Designing an antibody Fv against a DUF4240 domain protein

The target is a DUF4240 domain-containing protein from Bacteroidota, and the chain used here may be just one domain of it.

Target sequence: MDKKEFWQIIEAAKTAAHGDQQRQEAALIRHLAQLEPEQIVGFECRLREYLLEADHFHIMAAQKIIDGYVSDDPYLYFRCWLIGQGETVFTNALQNADSLASVMDEGYQNFEELLYVATKAFEQRTGKTEEDDTFPRNVASTQGLDYDLGSETKGEDWTESQLPKLLPKLWKKFGVA

The binder is an antibody Fv, made of a heavy and a light variable domain.

Starting design: VH: QVQLQQSDAELVKPGASVKISCKASGYTFTHVNIHWVKQKPEQGLEWIGYINLYSGKTKYNEKFKGKATLTADKSSSTAYMQLNSLTSEDSAVYFCKMVFEDYWGQGTTLTVSS VL: DIVMTQSQKFMSTSLGNRVSVTCKASQNVNNALAWFQQKPGQSPKTLIYSASVRESGVPDRFTGSGSGTDFTLTINNVQSEDLAEYFCQQDLGLSLTFGGGTKLEIK

Backbone model:
Amino acid sequence: MDKKEFWQIIEAAKTAAHGDQQRQEAALIRHLAQLEPEQIVGFECRLREYLLEADHFHIMAAQKIIDGYVSDDPYLYFRCWLIGQGETVFTNALQNADSLASVMDEGYQNFEELLYVATKAFEQRTGKTEEDDTFPRNVASTQGLDYDLGSETKGEDWTESQLPKLLPKLWKKFGVA
Amino acid sequence: QVQLQQSDAELVKPGASVKISCKASGYTFTHVNIHWVKQKPEQGLEWIGYINLYSGKTKYNEKFKGKATLTADKSSSTAYMQLNSLTSEDSAVYFCKMVFEDYWGQGTTLTVSS
Amino acid sequence: DIVMTQSQKFMSTSLGNRVSVTCKASQNVNNALAWFQQKPGQSPKTLIYSASVRESGVPDRFTGSGSGTDFTLTINNVQSEDLAEYFCQQDLGLSLTFGGGTKLEIK
Repeated sequence: MDKKEFWQIIEAAKTAAHGDQQRQEAALIRHLAQLEPEQIVGFECRLREYLLEADHFHIMAAQKIIDGYVSDDPYLYFRCWLIGQGETVFTNALQNADSLASVMDEGYQNFEELLYVATKAFEQRTGKTEEDDTFPRNVASTQGLDYDLGSETKGEDWTESQLPKLLPKLWKKFGVA
Repeated sequence: QVQLQQSDAELVKPGASVKISCKASGYTFTHVNIHWVKQKPEQGLEWIGYINLYSGKTKYNEKFKGKATLTADKSSSTAYMQLNSLTSEDSAVYFCKMVFEDYWGQGTTLTVSS
Repeated sequence: DIVMTQSQKFMSTSLGNRVSVTCKASQNVNNALAWFQQKPGQSPKTLIYSASVRESGVPDRFTGSGSGTDFTLTINNVQSEDLAEYFCQQDLGLSLTFGGGTKLEIK
């Protein structure tokens, strides 16, 4: 799926959601279920590429400041949330994670459901009730797009003492000495 | 904002053909499916089929194969439905609709009368 | 083909009451169900999609429930503007089928 179409789908669902993640999930599934099965697979592959692209030590540092801790599942769900915010917020955060200070008022952001929308839409589109090799996550895995295993986080690792200087706007807003 | 604008009402004789249009605007997606729906007075709604505006791919309800032909002009974002060999049973209001961003056209009334 | 059945063709109620319109699918449609309101001479208007998700601008007194084969549209505190025909639609596999409709009247 081309990048422009992916973001148009994400942003249309965000607009329809009016700040409610359950509505955002439903809007994503409703839209994706109108596509050909191959296009639904294309959405999953693009999603996983963005999840891998967002795996960066400065994004992890941002969550550490905002939430006070970071671990594998909450970090994945935070990146799902970041993608769910749309292209501008996502791109700005990858360029400089401190940009999140201007768009966030509270911590513990989580959009785990984004991981499942393509599979659910595929079931609706095809009427299949059991996953097989044609399902989005199975195809993505055979293409090596795996966000759960063995990906190396990009950028330079940090220590907690470095965080106030690395991400000063986020630290001022959320930091705890 | 998505809009679906249908062509004007038609009064036609039995045996004729008619072509109804549905122009889509205000959308940004390349995978737009336009569905067509028939509504007779005192009867329910019947799905006729859909057409993708960009690929031209169609799917028909078996009841309407041979009666309806769906085409599209992607340069004008317009879907067309042609109804052939018209009888009084084809007298109805015909809607086009999208499922995502769930919009309905205003309807086109077809009257088949001798 | 998936058949959608609305067993009540007409329902009568009083202003302020609660009414429930039912829809039954001949086979599992998961949550691929929408509810529409149609007033005479108008295009249908979407109320609920994905069985339970209210469309933008639809009053809170409209709620959808159910999944699989049995679905309900509930209208709380019925208002005069709710006098309309209500019908369900399934869209599993991009093949639409519609319920026969339920006309809501006020005594």

The site is mostly helical. Its helices present E5, Q8, A12 and A16, then Q22, R23, A26, R30, H31, A33, Q34 and Q39, and much later in the sequence E123, Q124 and R125. Loops add H18, L35 and E36. Target residues carry no prefix, while binder residues carry H: or L: and are numbered sequentially along each chain, without an antibody numbering scheme. Thus H31 is the target's histidine and H:H31 the heavy chain's.

At the start, the heavy chain meets Q8, A12, H31, Q34 and their neighbors, and forms salt bridges from H:K57 to E36 and from H:D102 to R30. The light chain covers R23, A26 and Q124. Each new design is compared with the incumbent, the best design so far. However plausible they look, all structures and binding effects here are computed, not measured.

The first design, H:N33->E/H:F100->L, ranks worse than the start. In the incumbent, H:N33 hydrogen-bonds to the backbone of Q34, and H:F100 in CDR-H3 rests against A12 and H31. The variant cannot be placed reliably, so its contacts are unknown. Glutamate lacks asparagine's hydrogen-bond donor and leucine offers less surface than phenylalanine, so either swap could be responsible.

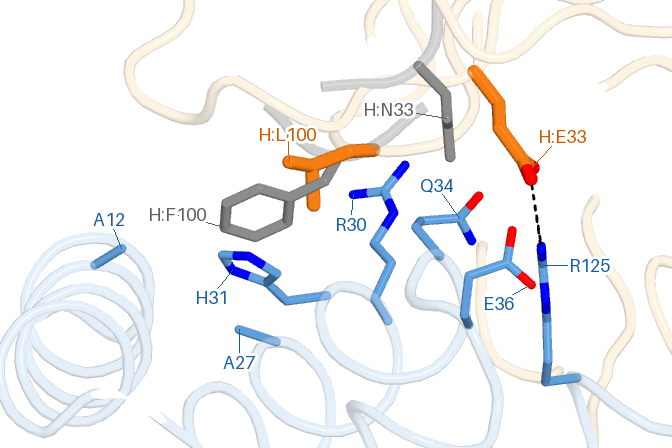
H:N33->E/H:F100->L near A12, H31 and Q34, with old side chains in gray, new ones in orange and target residues in blue. Dashes in these pictures mark polar contacts in a single prediction; the text follows the consensus of the predictions, so the two can differ.

With H:D102->R, computed binding goes down sharply. The aspartate in CDR-H3 pairs with R30, and the arginine variant has no trustworthy bound structure. The likely reason is that the swap removes a salt bridge and sets one positive charge beside another.

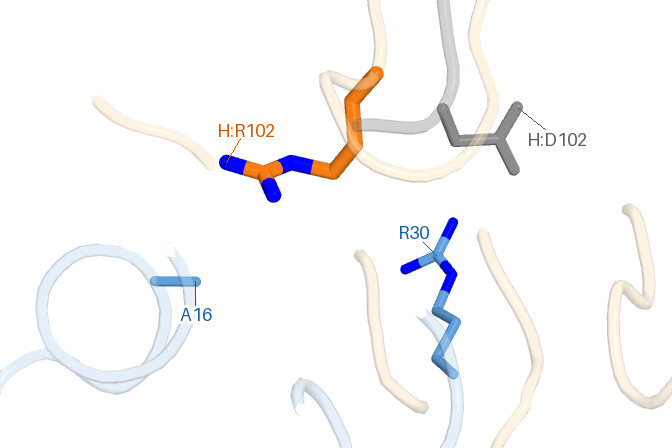
H:D102->R with target residues A16 and R30.

L:Y49->M is a predicted gain. At this framework position just before CDR-L2, tyrosine lies against A26 and R30, whereas methionine lies against A27 and R30. Elsewhere, L:S56 settles against H18 and the backbone of L:L92 gains a hydrogen bond to Q124. A flexible, nonpolar chain may fit this alanine-rich helix face better than a rigid ring. The design becomes the incumbent.

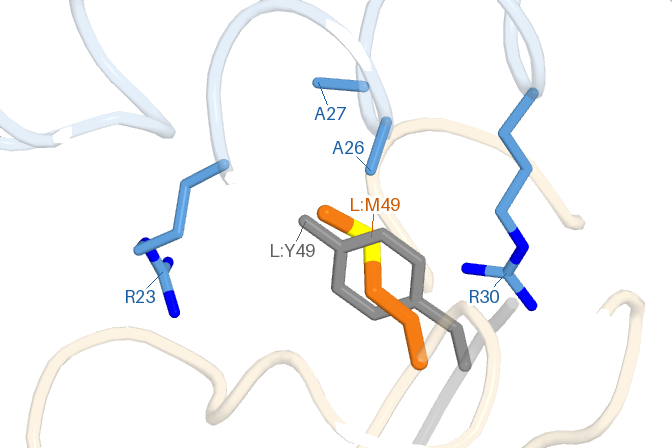
L:Y49->M with R23, A26, A27 and R30.

H:V99->A/H:D102->W is predicted to bind far worse. H:V99 touches R30 and Q34 and hydrogen-bonds to R30 through its backbone, while H:D102 supplies its salt bridge. No dependable pose emerges for the variant. Alanine shrinks the first contact and tryptophan puts a bulky, neutral ring in place of the acid. The result fits a need for aspartate at H:102, though the two effects cannot be separated.

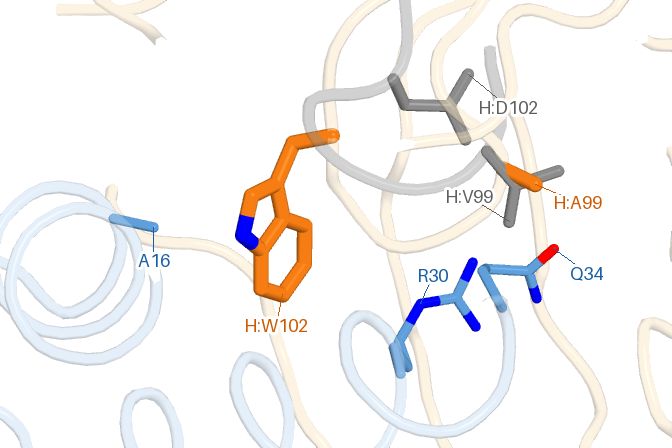
H:V99->A/H:D102->W with A16, R30 and Q34.

H:F100->D/L:D91->Q brings a large predicted loss. In the incumbent, H:F100 sits against A12, A27 and H31, and L:D91 in CDR-L3 forms another salt bridge to R30 along with a backbone hydrogen bond to Q124. Where the variant would sit is uncertain. It puts a charge on a largely nonpolar patch and takes one away from beside R30, and both are plausible costs.

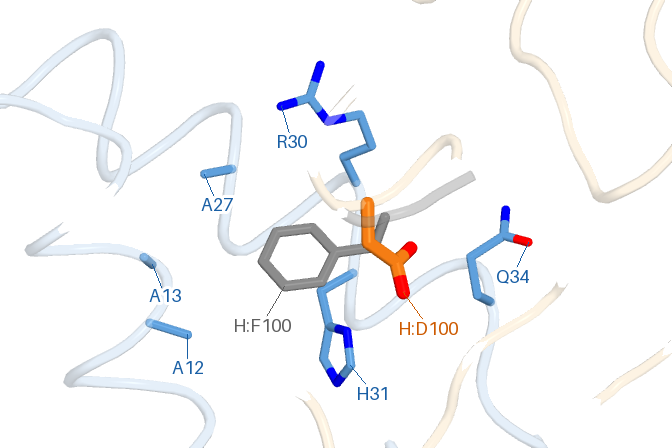
H:F100->D with nearby target residues, including A12, A27 and H31.

L:E55->S/L:L92->R ranks better. Position L:55 only grazes R23, before and after. At L:92, arginine keeps the backbone hydrogen bond to Q124 but loses leucine's side-chain contact with it. The gains appear elsewhere, with H:H31 against L35, L:M49 against A26 and L:S56 against R23. The contacts at the swapped positions do not explain the improvement, and neither swap can take the credit alone. Both pass into the new incumbent.

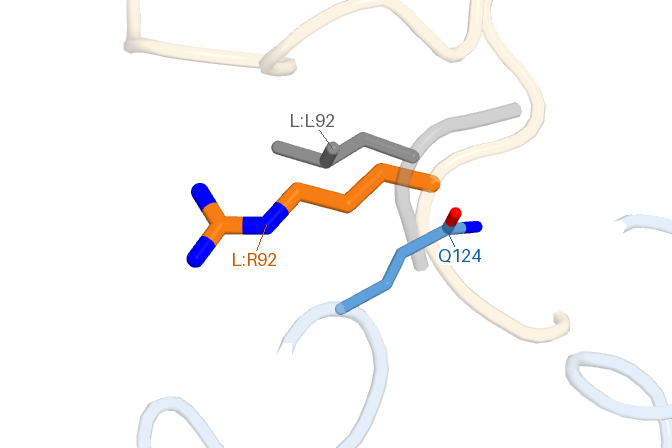
L:L92->R beside Q124.

By the model, L:A34->N/L:S50->D is much less likely to bind. Both original residues are small and make only glancing contact, L:A34 in CDR-L1 with R30, and L:S50 in CDR-L2 with A26 and R30. The variant yields no reliable complex. An added acid near an arginine might seem attractive, but these larger polar groups may crowd the space around R30 or be buried without suitable partners.

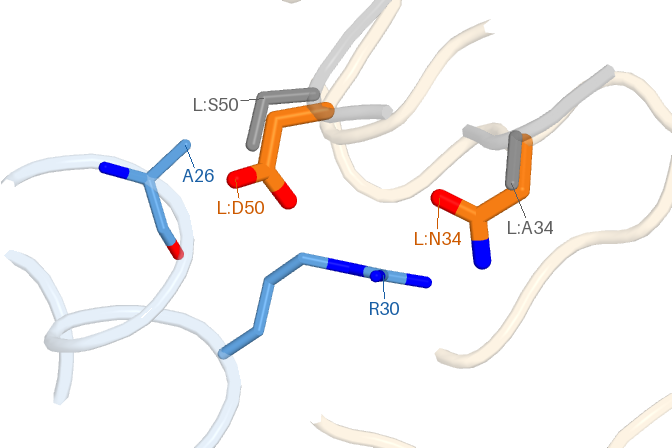
L:A34->N/L:S50->D near A26 and R30, with the variant laid onto the incumbent's pose.

For L:A34->E/L:S56->Q, computed binding goes down. The glutamate does form a salt bridge with R30, which alanine hardly reaches, and glutamine at L:56 touches H18 and R23 just as serine does. Across the interface, however, H:H31 loses its contacts with L35 and Q39, including the hydrogen bond to Q39. R30 already has acidic partners, so another may add little while shifting the binder. A new salt bridge has to be weighed against the whole interface.

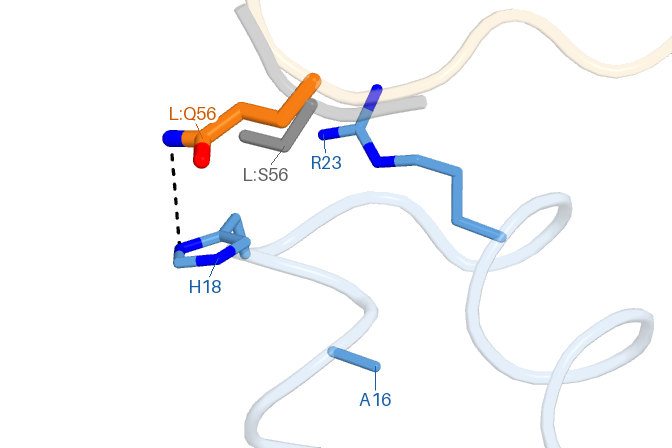
L:S56->Q with A16, H18 and R23.

L:D91->V/L:R92->T ranks far below the incumbent. These CDR-L3 neighbors both hydrogen-bond to Q124 through their backbones, and L:D91 also pairs with R30. The variant's position on the target is unresolved. Valine cannot keep the salt bridge, and two adjacent beta-branched residues may alter the loop's shape. As with the earlier glutamine at L:91, a large loss accompanies removal of the acid, but again a second swap shares the blame.

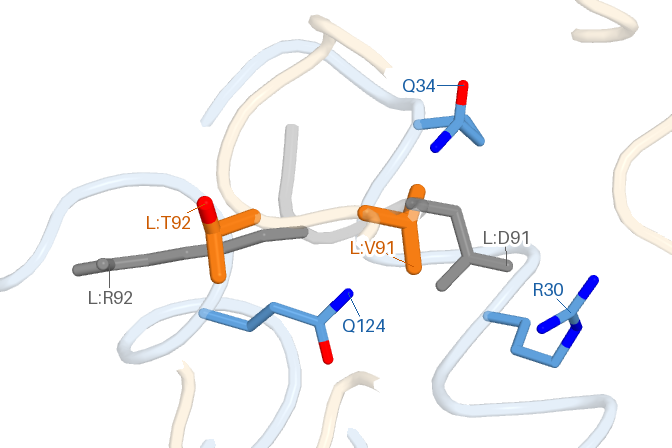
L:D91->V/L:R92->T with R30, Q34 and Q124.

H:F100->K, made alone, is predicted to bind much worse. The phenylalanine contacts A12 and H31, and the lysine variant has no credible pose. Burying a charge against this patch, close to the positive R30, is probably costly. Together with the aspartate design, this suggests that H:100 tolerates neither sign of charge.

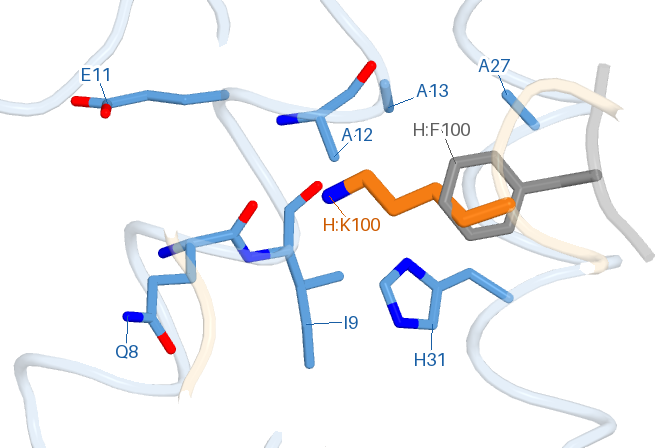
H:F100->K near A12, A27 and H31, with the variant laid onto the incumbent's pose.

H:H31->Y/L:M49->Q is a predicted loss. In CDR-H1, tyrosine keeps histidine's hydrogen bond to E5 and its contacts with E5 and L35, but lets go of Q39 entirely. At L:49, glutamine gains a hydrogen bond to R30 yet gives up methionine's contacts with R23 and A26. The new bond apparently does not make up for the lost coverage, though the cost cannot be assigned to one swap.

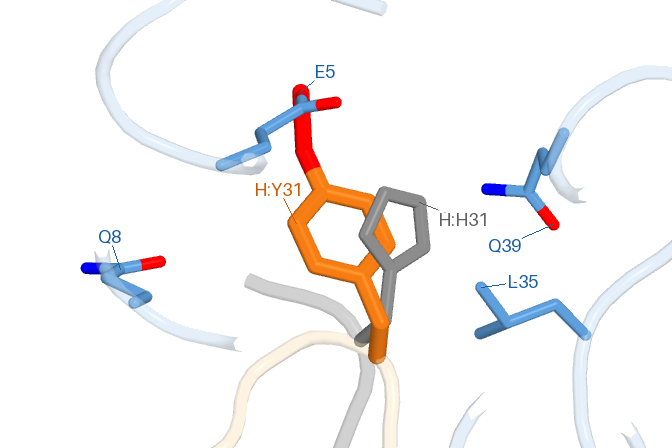
H:H31->Y with E5, Q8, L35 and Q39.

L:M49->Y, which restores the starting residue, ranks far worse. Tyrosine touches A26 and R30 but misses R23, which methionine reaches. In addition, L:V53 loses contact with Q22 and L:S56 with R23, suggesting that the ring holds CDR-L2 away from the helix. Methionine is now favored over tyrosine as a single swap in both directions, on different backgrounds.

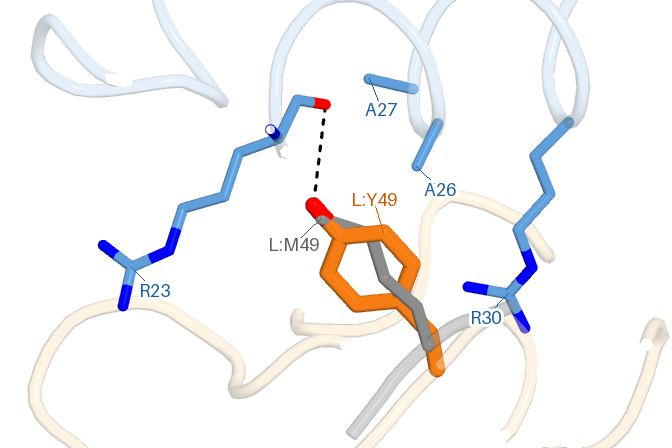
L:M49->Y with R23, A26, A27 and R30.

With L:N30->L, computed binding goes up. Asparagine at this CDR-L1 position scarcely reaches Q124, while leucine lies against it. Glutamine is polar at its tip, but its methylene groups offer a surface that a nonpolar side chain can cover, which probably accounts for the gain. The leucine is carried forward.

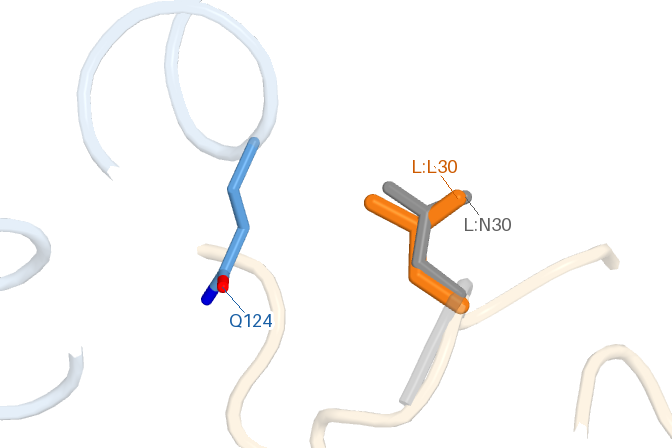
L:N30->L beside Q124.

H:F100->Q/L:S56->Y is predicted to bind better. In the incumbent, H:F100 now touches only H31. Glutamine keeps that contact, adds a hydrogen bond to H31 and also reaches Q34. Tyrosine at L:56 meets H18 and R23 as serine does, presumably with more surface. These changes come at some cost, since H:F29 loses Q8 and H:H31 loses both its contact and its hydrogen bond with E5. Unlike aspartate and lysine, glutamine can hydrogen-bond without bringing a charge, which may be why it is accommodated. Neither swap is tested alone, and both are kept.

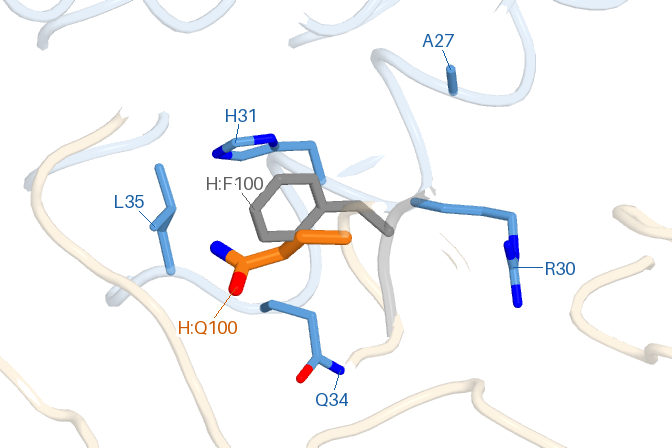
H:F100->Q with A27, R30, H31, Q34 and L35.

This design is the best overall. It carries H:F100->Q/L:N30->L/L:Y49->M/L:E55->S/L:S56->Y/L:L92->R, ranks far better than the start and has a confidently predicted interface.

Final design: VH: QVQLQQSDAELVKPGASVKISCKASGYTFTHVNIHWVKQKPEQGLEWIGYINLYSGKTKYNEKFKGKATLTADKSSSTAYMQLNSLTSEDSAVYFCKMVQEDYWGQGTTLTVSS VL: DIVMTQSQKFMSTSLGNRVSVTCKASQNVLNALAWFQQKPGQSPKTLIMSASVRSYGVPDRFTGSGSGTDFTLTINNVQSEDLAEYFCQQDRGLSLTFGGGTKLEIK

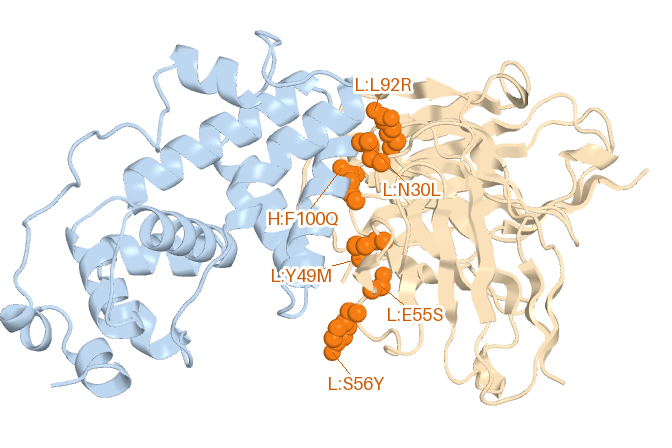
The whole final complex, with the target in pale blue, the binder in pale orange and the side chains that differ from the start as orange spheres.

The predictions favor a binder organized around R30, with aspartates at H:102 and L:91 as its partners. The evidence is most direct for H:102, since L:91 changes only in paired swaps. Nearby, they favor flexible, nonpolar methionine at L:49 against A26 and R30, with small residues at L:34 and L:50. They favor leucine at L:30 against Q124, which the backbone of L:91 and L:92 also holds. At H:100, facing H31, they favor an uncharged side chain: phenylalanine serves, and glutamine appears in the best design together with tyrosine at L:56 over H18 and R23.

The rest of the modelled interface is less thoroughly tested. H:T28 and H:T30 hydrogen-bond to Q8, H:H31 to Q39, and H:N33 and H:H35 to Q34, while H:K57 pairs with E36. Nonpolar contact comes from H:F29 on A12 and H31, H:V99 on Q34, L:V53 on R23 and A26, and L:L94 on Q34 and R125. The predictions argue against removing either acid beside R30, placing a charge at H:100, returning tyrosine to L:49, or adding polar bulk around R30 at the expense of contacts elsewhere.